The starting design was a 93-residue minibinder, modelled against a polymerase beta nucleotidyltransferase domain-containing protein from Paenibacillus. Its third and fourth helices lay against a target helix, and the fourth also reached a neighbouring strand.

Target sequence: MSKLSLSSHQQLLIVQELCSLVKAHTIIIFGSVAKGTARAESDIDIAYLSQVRRSTYQRFRIGQQLADQLDRDVDLIDFEEASTVFQVQIASTGIVLYEEKPMIRQLSYIQAFREYVQLNDKRQPILDHFMKKRGTL

Starting binder sequence: HKEYSEEFKKEFKRLLKEIMKFLEENFPEIAPDIQKHIKEKAEKYGLDAQTAADILQSVELVHEYAPDFSPKDKKIALIILINEDVNFFIAQQ

The two are predicted to dock like this:
């Protein structure tokens, strides 16, 4: 049973394409699909971790290719190029769809949390929402 | 194969004990809260040995790579990491 409102075929397609096109070693679904609030036409928000960088244009084109295959809009994010605040948002609300090795994701998340903790007093709104609701469960 | 299943259940219990001990020894201020969280997830979802190994690794990595976090920040980091370890297990079912 899929928690993500994506079929097993769609999940496999996402994993196969991103491992090929961006050499992803970790793939995270976030946004409305991860929250279970997605509608049929909702965007699929995807973050990935990889040792390989793609330009913004290349990521846009890869996202378009994936959107065509899934018949839904795709927002494709390189986790390591996202802002620290966005990284923590992805980490606290996302669902790992694929990881080659858990340690790589765990270390990346700890580094994002370290940078977030070092920000000034505004850091707490994201973590407060996480702790109030399903994020603590 | 039942033989492998029973070996995995034995390994799960061993890893859970190791997690609980590591938390008590290295995170004394927050250990009860984290232990409760892990027990609740294990009861709700029926976690396997691999997920327990991932959780142990999460706990060890926070200890090693974030020793300077306040107890509150350690608790938040651990809960986020453990939730994601569990979410990956759930997604594989």
């Amino acid at each position: 049973m899929s928690k993500l409102s994506l079929s097993s075929h769609q999940q496999l397609l996402i994993v196969q394409e991103l491992c090929s096109l961006v050499k992803a070693h970790t793939i995270i679904i976030f946004g409305s699909v991860a929250k279970g609030t997605a509608r049929a036409e909702s965007d699929i928000d995807i973050a990935y971790l990889s040792q390989v960088r793609r330009s913004t244009y290349q990521r846009f084109r890869i996202g378009q290719q994936l959107a065509d295959q899934l018949d839904r809009d795709v927002d494709l994010i390189d986790f390591e190029e996202a802002s620290t605040v966005f990284q923590v948002q992805i980490a606290s609300t996302g669902i790992v769809l694929y990881e080659e090795k858990p340690m790589i994701r765990q270390l990346s998340y700890i580094q994002a949390f370290r940078e977030y903790v070092q920000l000034n007093d505004k850091r707490q709104p994201i973590l407060d929402h996480f702790m109030k609701k399903r994020g603590t469960l | 194969h039942k033989e492998y299943s029973e070996e995995f259940k034995k390994e799960f219990k061993r890893l859970l004990k190791e997690i609980m001990k590591f938390l008590e020894e290295n995170f004394p201020e927050i250990a009860p809260d984290i232990q409760k969280h892990i027990k609740e997830k294990a009861e709700k979802y029926g976690l396997d040995a691999q997920t327990a190994a991932d959780i142990l690794q999460s706990v060890e990595l926070v200890h090693e790579y974030a020793p300077d976090f306040s107890p509150k920040d350690k608790k938040i980091a651990l809960i986020i990491l453990i939730n994601e370890d569990v979410n990956f297990f759930i997604a594989q079912q």

Nonpolar binder side chains covered the target's Leu107, Ile110 and Phe113, while polar ones met its Arg105, Gln106 and Arg114. Every structure described here, and every gain, loss or lack of change, was computed rather than measured. Each mutant carried one swap in the binder and was compared with the working design, the best sequence up to that point.

## Mutant 1: position 41

With p.Lys41Val, predicted affinity fell. Neither side chain, on binder helix 2, kept a steady contact with the target, so the interface did not explain the loss. Lysine was retained.

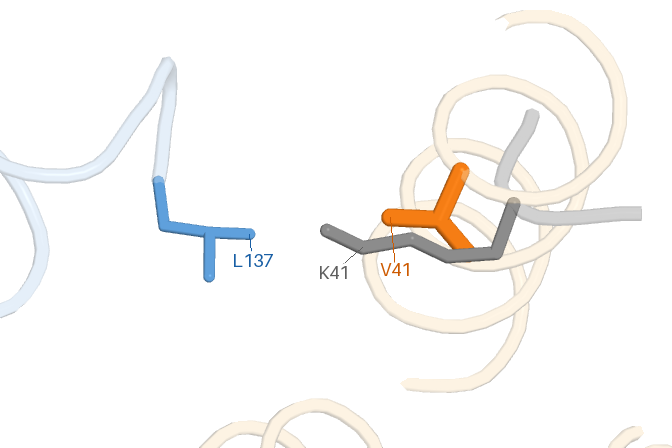
The p.Lys41Val swap, with the old side chain in gray, the new one in orange and target Leu137 in blue. In every panel, a dashed line is a polar contact in that particular model; the text goes by what most predictions agree on, which may be fewer bonds.

## Mutant 2: position 58

The p.Ser58Leu mutant was predicted to bind far worse and was set aside. Serine on helix 3 had hydrogen-bonded to target Gln106, whereas the mutant could not be placed reliably. Leucine's side chain cannot make that bond, and its bulk probably crowded the site.

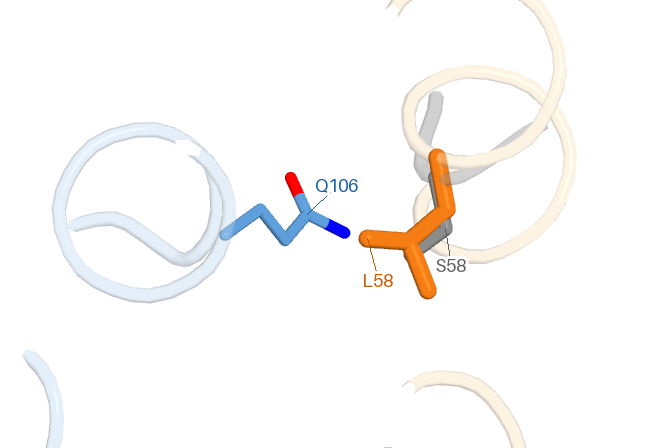
The p.Ser58Leu swap, overlaid on the earlier pose beside target Gln106.

## Mutant 3: position 81

Predicted affinity fell steeply with p.Leu81Tyr. Leucine on helix 4 had nestled among target Gln106, Tyr109 and Ile110. No dependable arrangement emerged with tyrosine, suggesting that its larger, rigid ring did not fit there. Leucine stayed.

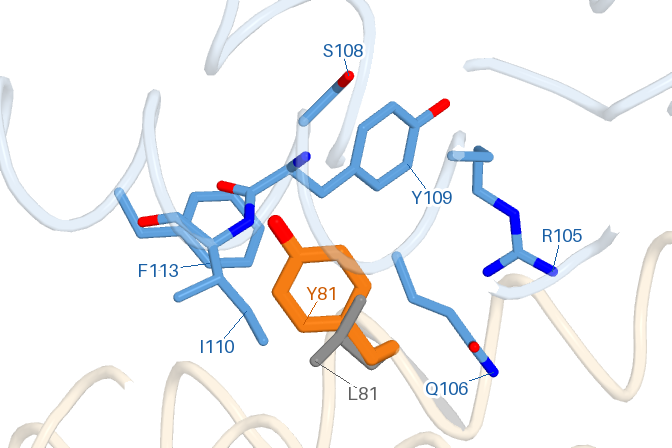
The p.Leu81Tyr swap on the earlier pose, among target Gln106, Tyr109 and Ile110.

## Mutant 4: position 72

The p.Lys72Asp swap sharply lowered predicted affinity and was dropped. Lysine on helix 4 had only grazed target Gln124, and the mutant's placement was uncertain. Charge reversal may have disturbed the local electrostatics, but so slight a contact explained little.

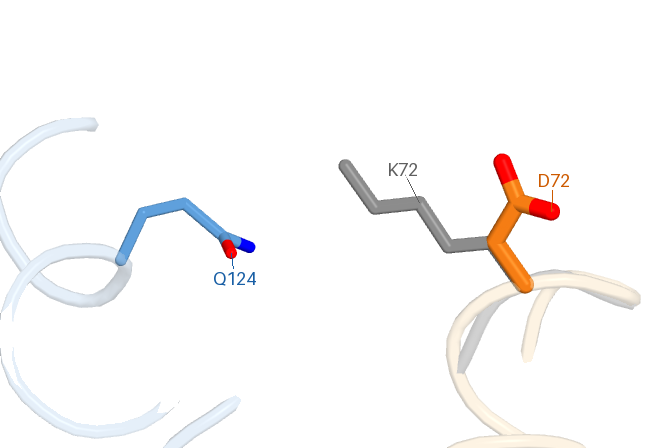
The p.Lys72Asp swap, superimposed on the earlier pose near target Gln124.

## Mutant 5: position 61

With p.Leu61Tyr, the design was predicted to bind much worse. Leucine on helix 3 had rested against target Gln106 and Leu107, and tyrosine gave no convincing complex. Its longer aromatic side chain may have wedged the helices apart. The working design kept leucine.

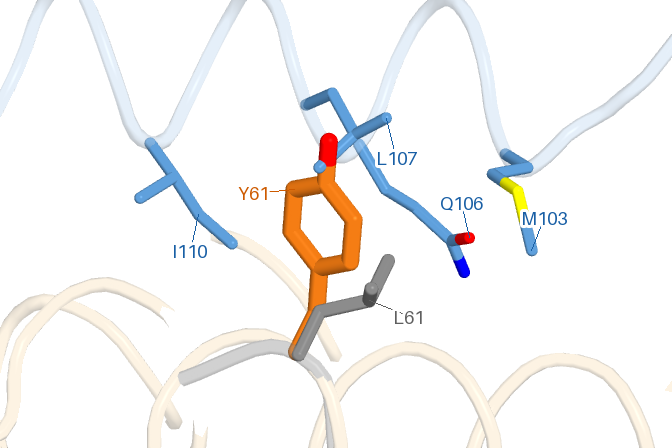
The p.Leu61Tyr swap on the earlier pose, facing target Met103, Gln106, Leu107 and Ile110.

## Mutant 6: position 77

The p.Ala77Tyr swap brought a large fall in predicted affinity, so alanine remained. Its methyl group, on helix 4, had touched target Phe113. The tyrosine mutant had no well-defined position on the target, plausibly because the ring needed more room than the site offered.

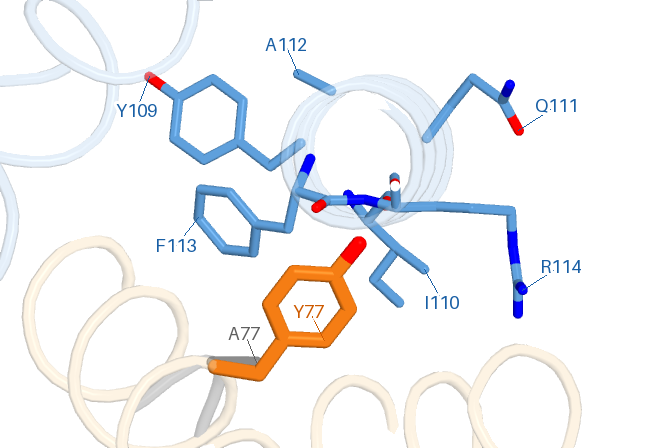
The p.Ala77Tyr swap, overlaid on the earlier pose near target Tyr109, Ile110 and Phe113.

## Mutant 7: position 57

For p.Gln57Asn, predicted binding was far weaker. Glutamine on helix 3 had lain against target Met103 and Gln106 and hydrogen-bonded to the latter. Asparagine offers the same amide on a chain one carbon shorter, so lost reach was a likely cause, although the mutant's geometry was uncertain. Glutamine was kept.

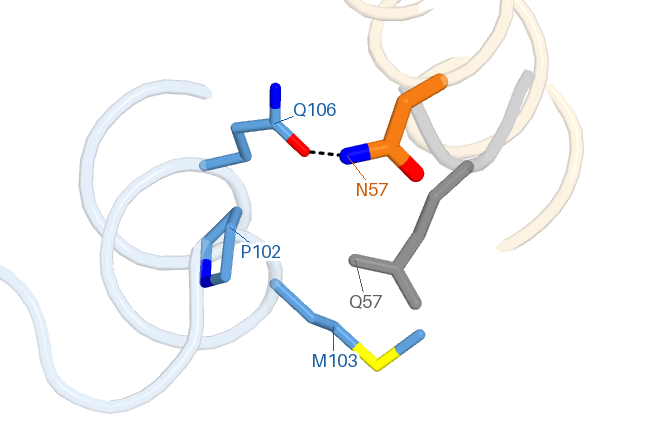
The p.Gln57Asn swap with target Pro102, Met103 and Gln106.

## Mutant 8: position 41

Predicted affinity fell markedly with p.Lys41Ala, and the swap was discarded. Lysine had no lasting target partner, yet the alanine mutant could not be positioned with confidence. Since valine had also fared worse, lysine might have supported the binder's fold or charge balance; the contacts gave no answer.

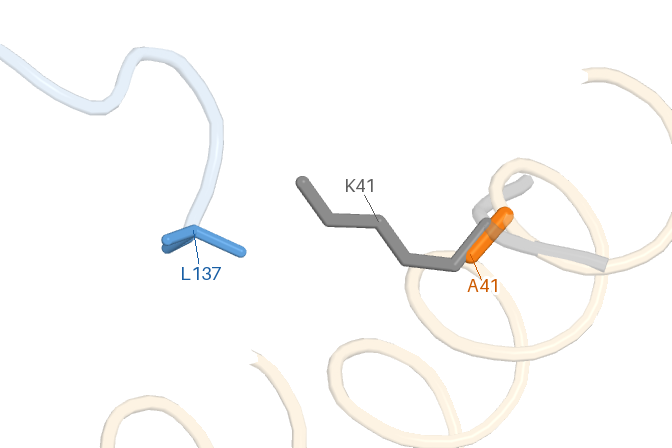
The p.Lys41Ala swap with target Leu137.

## Mutant 9: position 66

The p.Ala66Glu mutant was predicted to bind far worse. Alanine, in the loop between helices 3 and 4, had brushed target Arg114. Glutamate can pair with arginine, but no reliable complex emerged. It may have crowded the loop or repelled binder Asp68, already paired with that arginine. Alanine stayed.

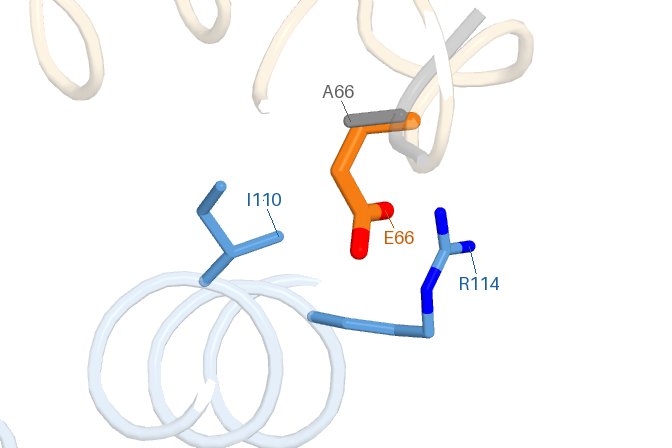
The p.Ala66Glu swap on the earlier pose, beside target Ile110 and Arg114.

## Mutant 10: position 76

With p.Ile76Val, predicted affinity fell, and isoleucine was retained. This helix 4 residue had contacted target Leu127 and Met131, whereas valine met Ile126 and Leu127. Binder Ile80 also lost target Phe130, and binder Glu84 lost target Tyr109. Removing one carbon apparently loosened packing beyond the swapped position.

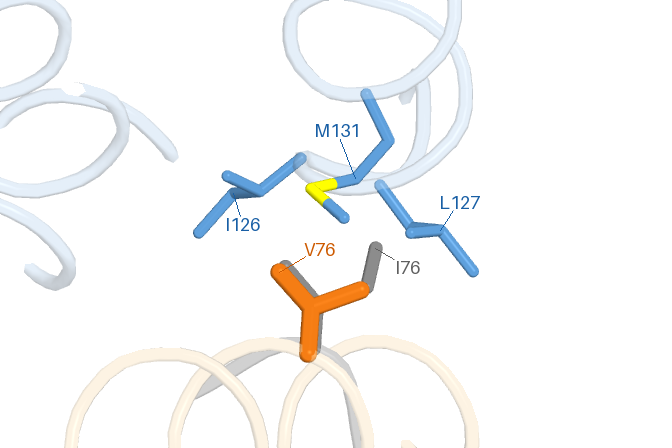
The p.Ile76Val swap with target Ile126, Leu127 and Met131.

## Mutant 11: position 88

The p.Phe88Ala swap greatly reduced predicted affinity and was not kept. Phenylalanine on helix 4 had covered Val96, Tyr98 and Glu99 of the target strand. Alanine left the binder's placement unresolved, perhaps because it gave up those contacts and offered nothing in exchange.

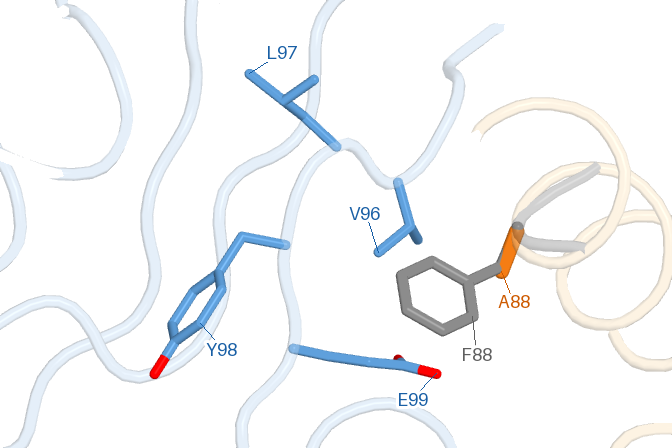
The p.Phe88Ala swap, overlaid on the earlier pose along target Val96 to Glu99.

## Mutant 12: position 54

Predicted affinity rose with p.Asp54Asn, and this mutant became the working design. Aspartate on helix 3 had sat near target Glu99, another negative charge. Asparagine preserved the contact with target Pro102 and a backbone hydrogen bond with target Gln106, so the gain probably came from relieving repulsion without changing shape. It came despite the loss of a salt bridge between binder Asp73 and target Arg123.

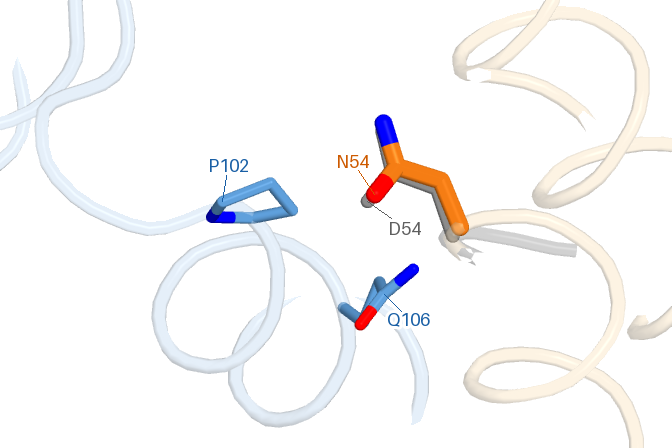
The p.Asp54Asn swap with target Pro102 and Gln106.

## Mutant 13: position 65

The p.Tyr65Ile mutant was predicted to bind much worse than the new working design. Tyrosine on helix 3 had leaned on target Leu107 and made a backbone hydrogen bond with target Arg114. Isoleucine yielded no trustworthy complex, and its shorter, branched side chain may have been unable to replace the ring. Tyrosine remained.

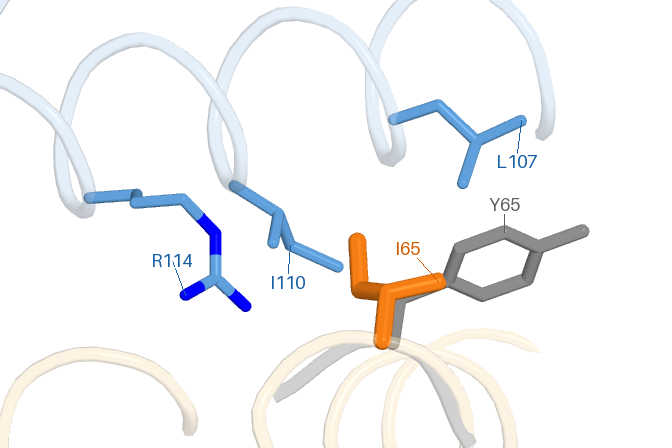
The p.Tyr65Ile swap on the earlier pose, with target Leu107, Ile110 and Arg114.

## Mutant 14: position 77

With p.Ala77Leu, predicted affinity rose sharply, and the swap was carried forward. Alanine had reached only target Phe113, whereas leucine also met target Ile110. Elsewhere, binder Phe88 picked up contact with target Tyr98. Leucine seemed to fill a hydrophobic space that alanine left partly empty and tyrosine overfilled.

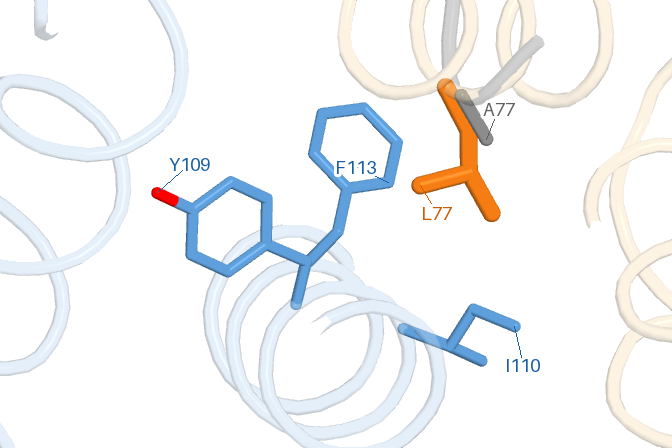
The p.Ala77Leu swap with target Tyr109, Ile110 and Phe113.

## Mutant 15: position 85

The p.Asp85Val swap caused a steep fall in predicted affinity. Aspartate on helix 4 had formed a salt bridge with target Arg105 and a hydrogen bond with target Gln106; valine merely skimmed the latter. Binder Asn54 also lost target Pro102 and Gln106, and binder Gln57 lost target Met103. Aspartate, which was kept, thus appeared to help seat both helices.

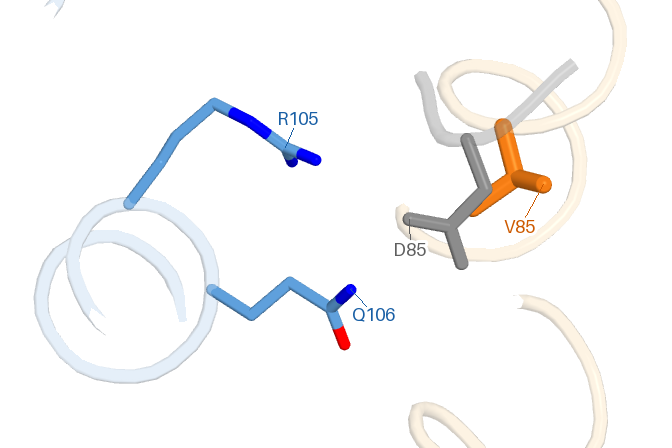
The p.Asp85Val swap with target Arg105 and Gln106.

## Mutant 16: position 84

The p.Glu84Ser mutant was predicted to bind better and became the working design. Glutamate on helix 4 had touched target Val96 and Tyr109 and hydrogen-bonded to the Val96 backbone. Serine instead lay against target Arg105 and hydrogen-bonded to it. A small neutral group may have suited this site because it costs less to remove from water than a carboxylate does.

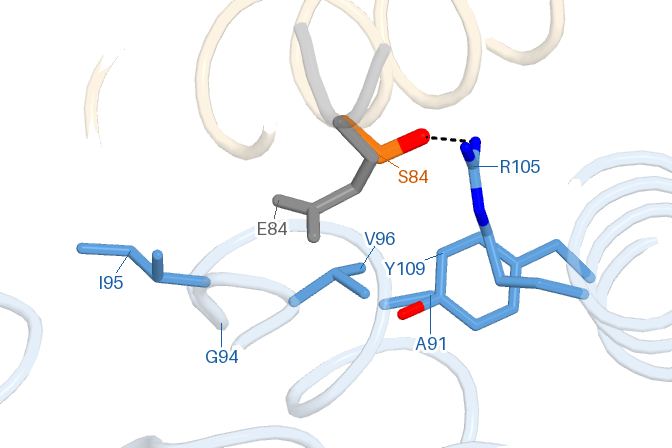
The p.Glu84Ser swap with target Val96, Arg105 and Tyr109.

## Mutant 17: position 77

Predicted affinity fell heavily with p.Leu77Ile, so leucine stayed. Isoleucine kept target Ile110 but lost Phe113, and the binder shifted. Binder Ile80 also left target Phe113, binder Ser84 no longer rested against target Arg105, and binder Asp85 lost its hydrogen bond to target Gln106. The two side chains are isomers, so branching closer to the backbone was the likely problem.

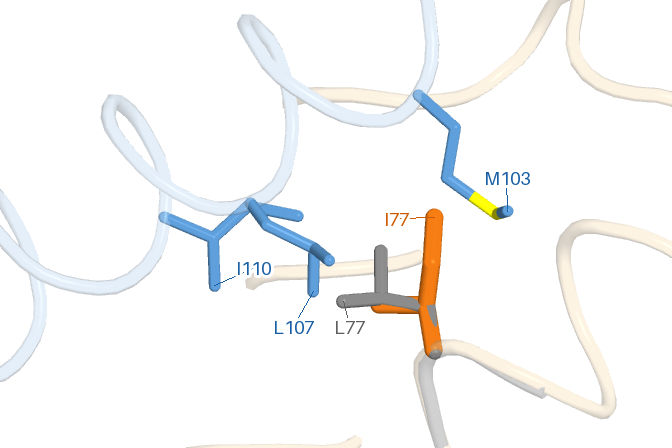
The p.Leu77Ile swap, with the old binder overlaid on the new pose near target Met103, Leu107 and Ile110.

## Mutant 18: position 88

With p.Phe88Ser, predicted affinity was essentially unchanged, and phenylalanine was retained. The ring had contacted target Val96 and Glu99; serine still touched the first and hydrogen-bonded to the second, while binder Gln92 lost its bond to the backbone of target Leu97. The new bond, unavailable to alanine, may have offset the losses, although alanine had been tested in an earlier working design.

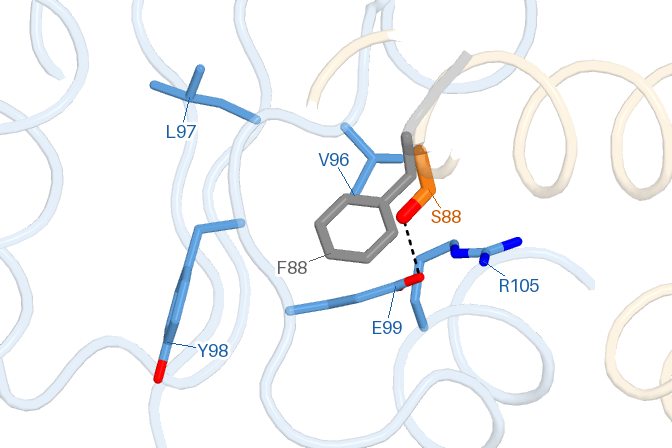
The p.Phe88Ser swap with target Val96 to Glu99 and Arg105.

## The resulting design

The best design overall was p.Asp54Asn + p.Ala77Leu + p.Glu84Ser, which was predicted to bind far better than the start and had a confidently modelled interface.

Final binder sequence: HKEYSEEFKKEFKRLLKEIMKFLEENFPEIAPDIQKHIKEKAEKYGLDAQTAANILQSVELVHEYAPDFSPKDKKILLIILINSDVNFFIAQQ

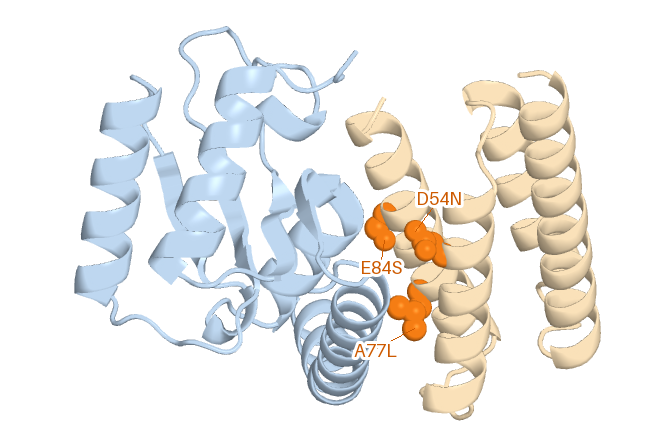
The final complex, with the target in pale blue, the binder in pale orange and side chains that differ from the start as orange spheres.

The predictions favored a closely fitted hydrophobic face against target Leu107, Tyr109, Ile110 and Phe113. On the binder, that meant leucine at 61, 77 and 81, flanked by Tyr65 and Ile76. Shape counted as well as size, especially at 77.

Beside this face, they favored polar partners for target Arg105 and Gln106: binder Gln57, Ser58 and Asp85, with a small serine at 84 and a neutral amide at 54. Binder position 88 accepted either a ring or a hydrogen-bonding serine against the target strand.

In the binder, the predictions argued against acids at 54, 66 and 72, tyrosine at 61, 77 and 81, isoleucine at 65 and 77, nonpolar replacements at 58 and 85, shorter side chains at 57 and 76, and alanine at 88. They also favored keeping Lys41, even though it made no steady contact with the target.